The target was NIPSNAP from Enterobacterales: MKTVEILQYILRKGTGAAFHAIMQDISVPLHQQHGIDVVSFGNSLHDPDCYYLMRAFDNPESMATVLDSFYASADWRNGPREEIIHSIETKQ

The starting binder was a nanobody, numbered sequentially along its chain: QVQLQESGGGLVQPGGSLRLSCAASGTTVSINTMGWYRQAPGKERELVASIFKKGATLYAESVEGRFTISRDNVKNTLYLQMNSLKPEDTAMYYCRDLNANSWGQGTQVTVSS

Predicted starting complex, target first:
């Protein structure tokens, strides 16, 4: 039984392609290095500034622990965090 | 209007070193997320090194310990120092500004005895 987190980001206008480049080549591989299963990610077909991220975890407790560890990591905080957060206008 | 121009590629023996340069205009290398990619014949382009806005760096496992990404704010230039080169490092190397989603035209690195 897996816990799946589904996130939708509304990005700052015109930033969708740059956001995806960082997600695809930096942020997603970094997730994987930290043991996080990124099931799906990408820009919306109809709005490149609308972005989806789907991550899977063993259970809700593991999800909280793994995400806390990941977001506290130096690789995240000193790497893609600032660009990722700056691009996001709305998170669901 | 972002322009990225790589140089410094060439033919080198296994175990040798090269330093690639990427001269940038229309963008500021020191405040952007920059990356070096490579594409070997018949393979997909892959990220080998990145440097973030605050200066931290990440490397692909295949080059970690051998390659060093850096930048010079005065010259607005990105570098890739490649040491202990292997035949597997043979590829076209590309500079990318990930914020501008802009690519250079590439410089060839060939590692052969």
């Amino acid at each position: 039984m897996k816990t799946v987190e589904i996130l939708q980001y509304i990005l700052r206008k015109g930033t969708g392609a740059a956001f995806h480049a960082i997600m695809q080549d930096i942020s997603v591989p970094l997730h994987q290095q930290h043991g996080i299963d990124v099931v799906s990610f990408g820009n919306s077909l109809h709005d490149p500034d609308c972005y989806y991220l789907m991550r899977a975890f063993d259970n809700p407790e593991s999800m909280a622990t793994v995400l806390d560890s990941f977001y506290a990591s130096a690789d995240w905080r000193n790497g893609p965090r600032e660009e990722i957060i700056h691009s996001i206008e709305t998170k669901q | 209007q972002v322009q990225l121009q790589e140089s410094g590629g060439g033919l080198v023996q296994p175990g040798g070193s090269l330093r690639l340069s990427c001269a940038a205009s229309g963008t500021t290398v020191s405040i952007n997320t920059m990356g070096w990619y490579r594409q070997a014949p018949g393979k997909e382009r892959e990220l080998v090194a990145s440097i973030f806005k605050k200066g931290a760096t990440l490397y692909a496992e295949s080059v970690e310990g051998r390659f060093t990404i850096s930048r010079d704010n005065v010259k607005n230039t990105l570098y890739l120092q490649m040491n202990s080169l292997k035949p597997e490092d043979t590829a076209m190397y590309y500079c990318r500004d990930l914020n501008a989603n802009s690519w250079g035209q590439g410089t060839q690195v060939t590692v052969s005895s």

All structures and binding changes were computed with a predictive model, not measured in the laboratory.

The first mutant had proline in place of Lys53 and arginine in place of Leu58, both in the binder's CDR2. Lys53 had formed a salt bridge with target Glu83, and Leu58 had rested against target Leu30. With these substitutions, predicted affinity rose, and the mutant became the parent sequence. Pro53 only grazed Glu83, but Arg58 hydrogen-bonded to target Gln33 and paired with target Asp75, which may have outweighed the lost bridge.

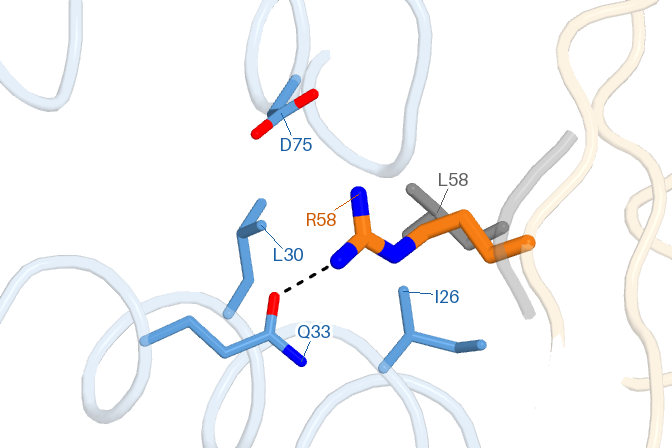
Arginine in place of Leu58 near target Gln33 and Asp75, with old side chains gray, new ones orange and target residues blue. Here and below, any dashes link polar atoms that lie close in one sampled model; only those that persist from model to model count as bonds in the text.

Isoleucine was tried in place of CDR3 Leu98, which lay against target Ile22. Relative to the parent sequence, the predicted interaction was weaker, and leucine stayed. Ile98 contacted target Ala21 and Ile22, but binder Arg58 lost its bridge to target Asp75, suggesting that the differently branched side chain shifted the binder.

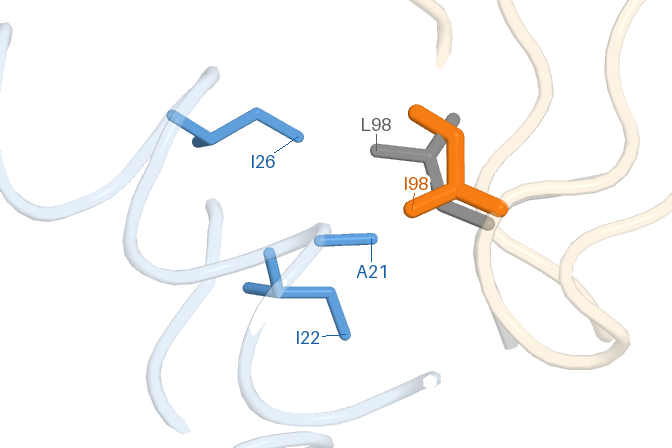
Isoleucine in place of Leu98, with target Ala21, Ile22 and Ile26.

Glycine in place of CDR1 Thr33, which grazed target Glu83, was combined with alanine in place of Leu98, the neighbor of target Ile22. Predicted binding worsened sharply, and the pair was discarded. No reliable complex emerged, possibly because the shorter residues left too little surface against the target.

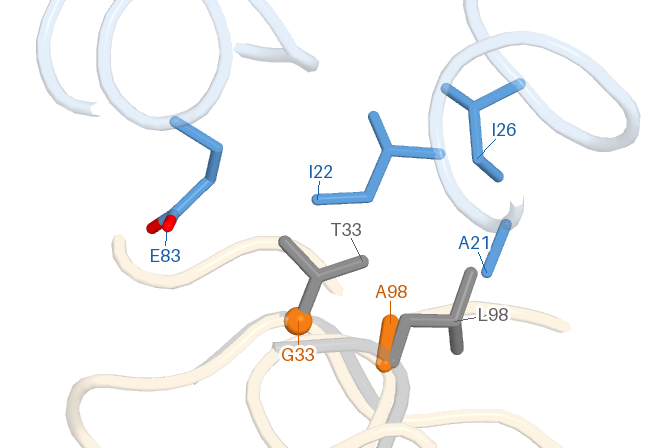
Gly33 and Ala98 overlaid on the parent pose, with target Ile22 and Glu83.

The same binder positions, beside target Glu83 and Ile22, next received lysine in place of Thr33 and tyrosine in place of Leu98. Following these substitutions, the modelled complex was far less stable, and neither was kept. The binder's placement was uncertain; the larger, more polar residues may have fitted poorly around Ile22.

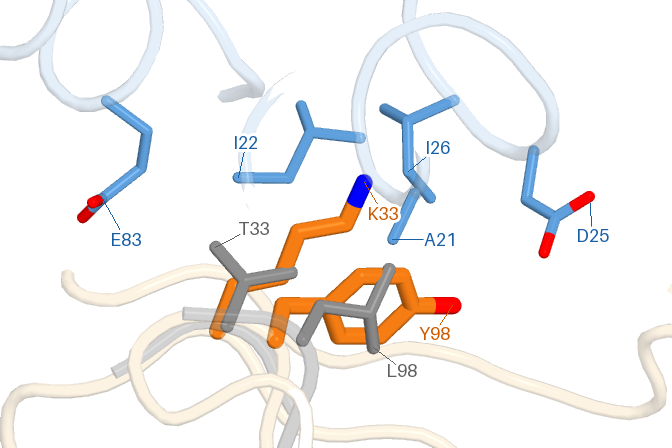
Lys33 and Tyr98 overlaid on the parent pose, with target Ile22, Asp25 and Glu83.

Another mutant had arginine in place of CDR1 Ile31, which brushed target Glu83, and aspartate in place of CDR3 Asn99, which hydrogen-bonded to it. With this pair, predicted affinity increased, giving a new parent sequence. Arg31 only brushed Glu83, Asp99 lay against it despite their like charges, and binder Thr33 gained contact with target Ile22. That packing may have helped, but the contacts did not clearly explain the gain.

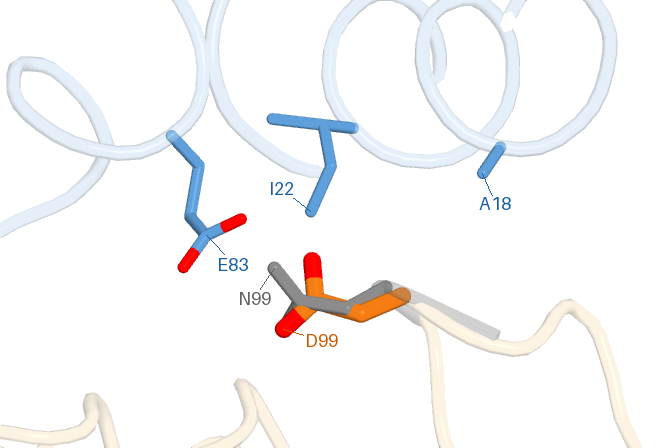
Aspartate in place of Asn99, with target Ala18, Ile22 and Glu83.

In CDR3, tyrosine was put in place of Asp99, beside target Glu83, and aspartate in place of Asn101, which rested on target Ala18. Compared with the parent sequence, the predicted interaction weakened, and both were dropped. Tyr99 skimmed target Arg12, Ala18, Glu83 and His86, and Asp101 skimmed target Ala17. Binder Thr33 traded its packing on target Ile22 for a backbone hydrogen bond to Glu83, so looser packing was a plausible cause.

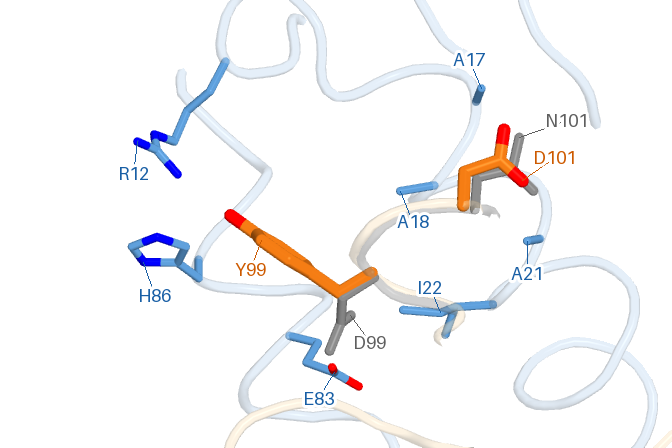
Tyr99 and Asp101, with target Arg12, Ala17, Ala18, Glu83 and His86.

Isoleucine was then tested alone in place of CDR1 Thr33, which contacted target Ile22. Predicted binding improved greatly, and this mutant became the parent sequence. Ile33 nestled against target Ile22, Pro80 and Glu83. Branched like threonine but larger and nonpolar, it probably filled this largely hydrophobic site more completely.

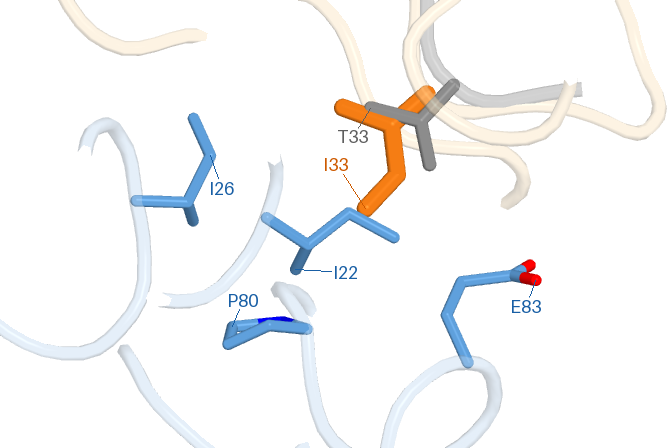
Isoleucine in place of Thr33, with target Ile22, Pro80 and Glu83.

In CDR2, isoleucine in place of Ala56, which touched target Asn78, accompanied asparagine in place of Arg58, the partner of target Gln33 and Asp75. After these substitutions, the modelled complex was less stable, and the parent sequence stood. Ile56 still touched Asn78, whereas Asn58 made no lasting contact, presumably lacking arginine's reach and charge.

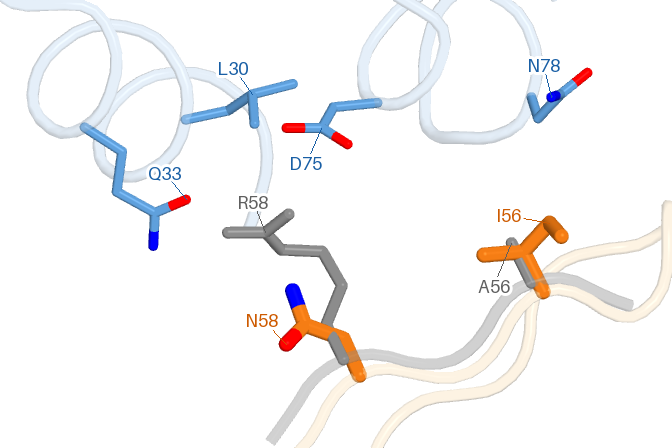
Ile56 and Asn58, with target Gln33, Asp75 and Asn78.

Phenylalanine was placed in CDR3 in place of Asn101, the neighbor of target Ala18. With this substitution, predicted affinity fell steeply, so asparagine remained. Phe101 lay across target Ala17, Ala18 and Ala21. The broader contact did not account for the loss, although the ring may have been too bulky against this helix.

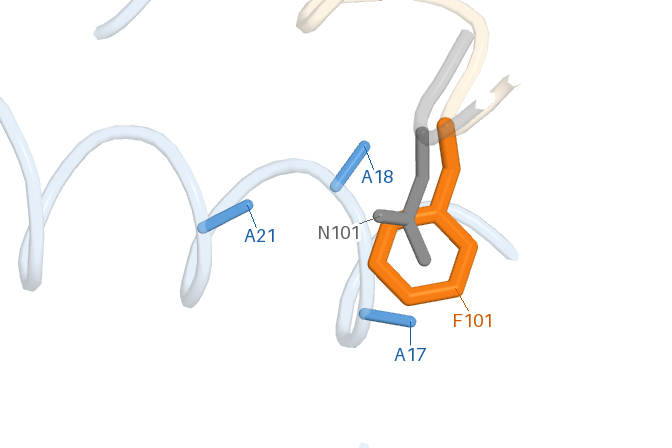
Phenylalanine in place of Asn101, with target Ala17, Ala18 and Ala21.

Asparagine was introduced in place of both Leu98, now against target Ile22 and Ile26, and Asp99, against target Glu83. Relative to the parent sequence, the predicted interaction was much weaker, and the mutant was set aside. Asn98 merely grazed target Ala18, Ala21, Ile22 and Ile26, and Asn99 grazed Ala18 and Glu83. A polar amide was probably a poor replacement for leucine against the isoleucines.

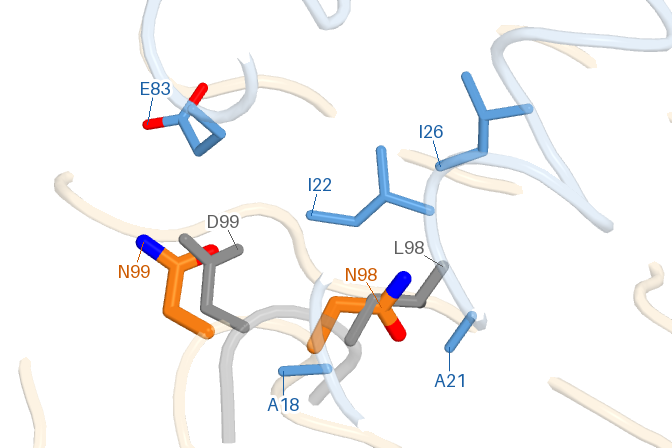
Asn98 and Asn99, with target Ala18, Ile22, Ile26 and Glu83.

The next mutant had phenylalanine in place of CDR1 Ile33, which contacted target Ile22, Pro80 and Glu83. Predicted binding deteriorated markedly, and isoleucine was retained. The binder could not be placed reliably, suggesting that the site had too little room for an aromatic ring.

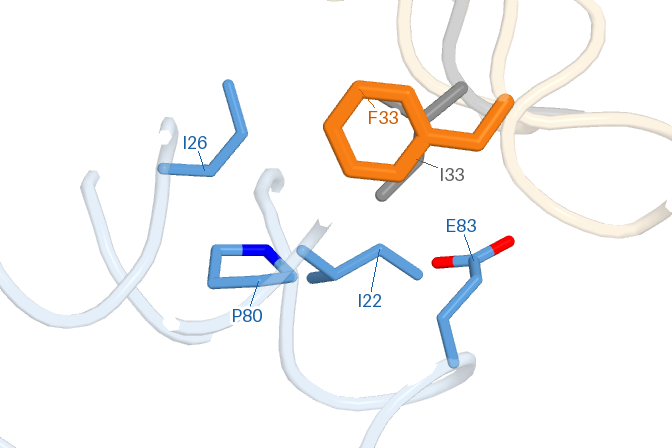
Phenylalanine in place of Ile33, with target Ile22, Pro80 and Glu83.

In CDR2, leucine in place of Phe52 was paired with aspartate in place of Pro53. Phe52 had covered target Ile26, Gly79 and Pro80, while Pro53 brushed target Glu83. Following these substitutions, the modelled complex was much less stable, and neither was adopted. No dependable pose was found. Losing the ring, adding negative charge near Glu83, or both could have been responsible.

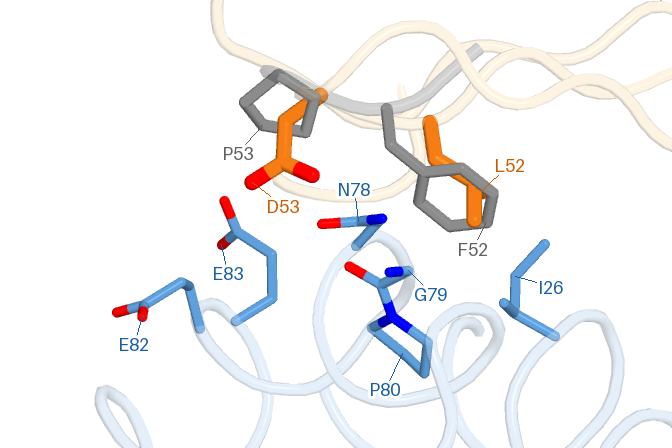
Leu52 and Asp53, with target Ile26, Gly79, Pro80 and Glu83.

Serine was tested in place of CDR3 Arg96, which formed a salt bridge with target Asp25. With serine, predicted affinity dropped sharply, and arginine stayed. The binder had no well-defined position, consistent with the bridge being an anchor that a short, neutral residue could not supply.

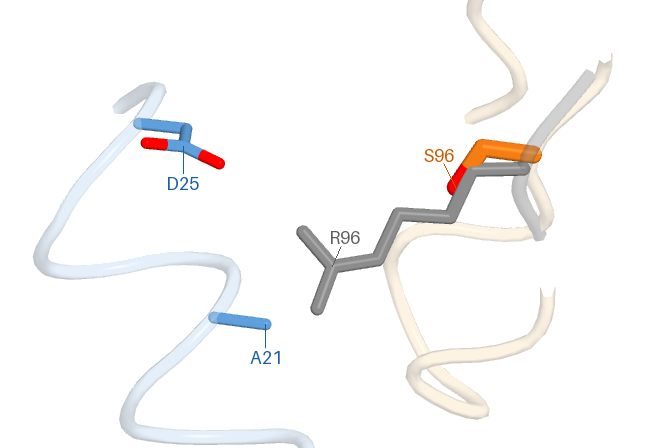
Serine in place of Arg96, overlaid on the parent pose, with target Ala21 and Asp25.

Alanine in place of Pro53, which grazed target Glu83, was combined with isoleucine in place of Leu98, which lay on target Ile22 and Ile26. Against the parent sequence, the predicted interaction was far weaker, and both were rejected. Ala53 made no persistent contact, and Ile98 met target Ala21 and Ile22 rather than Ile26. Isoleucine again seemed to fit less well, though losing proline's rigidity may have contributed.

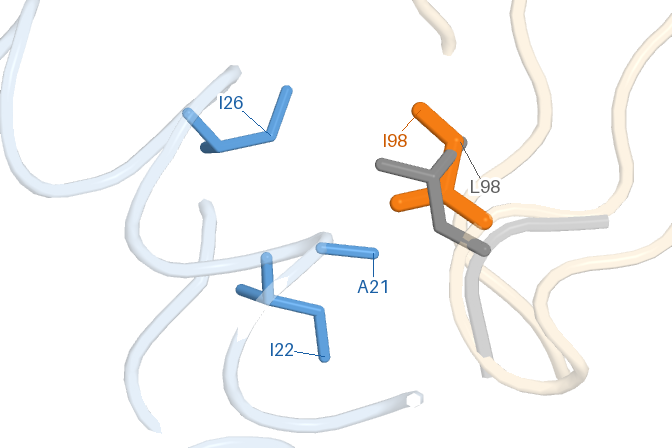
Isoleucine in place of Leu98, with target Ala21, Ile22 and Ile26.

Another CDR2 mutant had lysine in place of Pro53, near target Glu83, and glutamine in place of Lys54, which skimmed target Arg77 and Asn78. Predicted binding worsened, leaving the parent sequence unchanged. Lys53 lay against target Glu82 and formed a salt bridge with it, while Gln54 brushed Asn78. The new bridge may not have offset a more flexible loop or the loss of Lys54's charge.

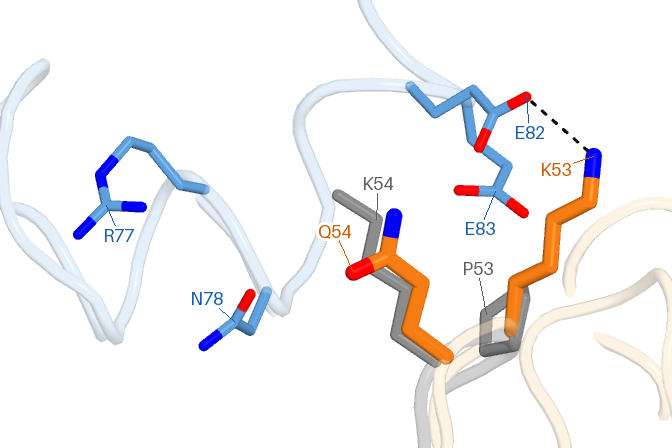
Lys53 and Gln54, with target Arg77, Asn78, Glu82 and Glu83.

Threonine in place of Ile33, which contacted target Ile22, Pro80 and Glu83, was tried with phenylalanine in place of Asp99, also beside Glu83. After these substitutions, the modelled complex was far less stable, and the pair was discarded. Thr33 hydrogen-bonded to Glu83, including through the backbone, and Phe99 rested against it. These contacts apparently could not replace isoleucine's nonpolar packing.

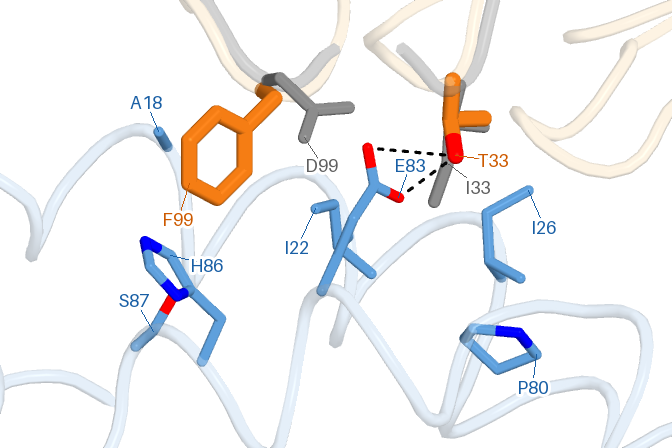
Thr33 and Phe99, with target Ile22, Pro80 and Glu83.

Aspartate was put in place of CDR3 Leu98, the partner of target Ile22 and Ile26. With this substitution, predicted affinity fell greatly, and leucine was kept. No credible pose resulted, probably because a carboxylate was costly to bury against hydrophobic side chains.

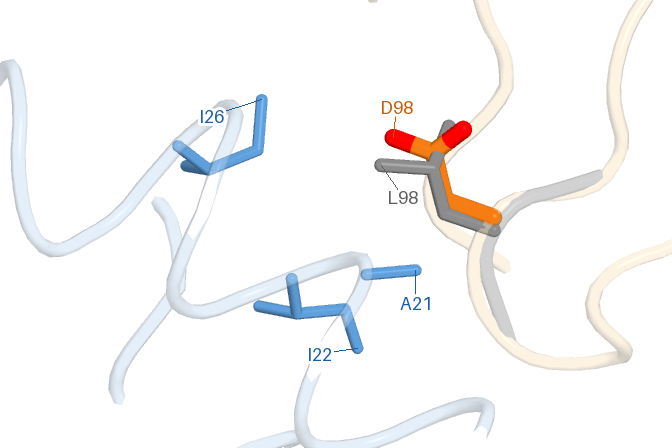
Aspartate in place of Leu98, overlaid on the parent pose, with target Ile22 and Ile26.

The best design carried Arg31, Ile33, Pro53, Arg58 and Asp99, had a confidently modelled interface, and was predicted to bind far better than the starting nanobody: QVQLQESGGGLVQPGGSLRLSCAASGTTVSRNIMGWYRQAPGKERELVASIFPKGATRYAESVEGRFTISRDNVKNTLYLQMNSLKPEDTAMYYCRDLDANSWGQGTQVTVSS

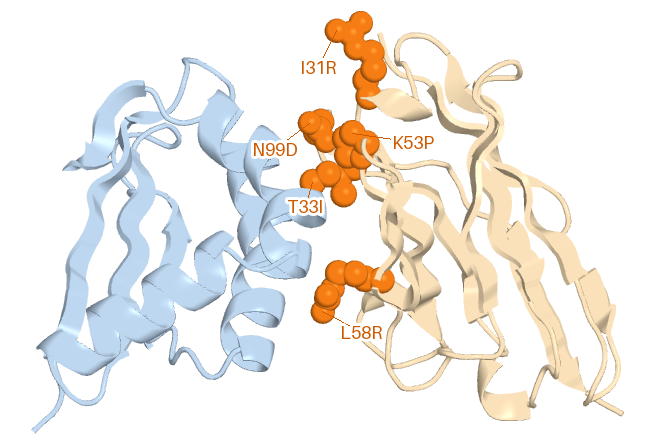
The final complex, with the target pale blue, the binder pale orange and side chains that differ from the start as orange spheres.

The predictions favored well-fitted nonpolar side chains against the target's helical patch of Ile22, Ile26, Gly79 and Pro80: binder Ile33, Leu98 and Phe52, although Phe52 was never varied alone. Around this patch, they favored long, positive side chains facing target acids, with Arg96 at Asp25 and Arg58 at Asp75 and Gln33. Framework Tyr37 and Leu47 also contacted target Asp25 but were untested. Pro53 and Asp99 were best retained, though their individual contributions were unresolved. The predictions argued against aromatic rings at binder positions 33 and 101, shortening either arginine anchor, and replacing Leu98 with a polar, charged or differently branched residue. Added hydrogen bonds or salt bridges to target Glu82 and Glu83 did not by themselves ensure better predicted binding.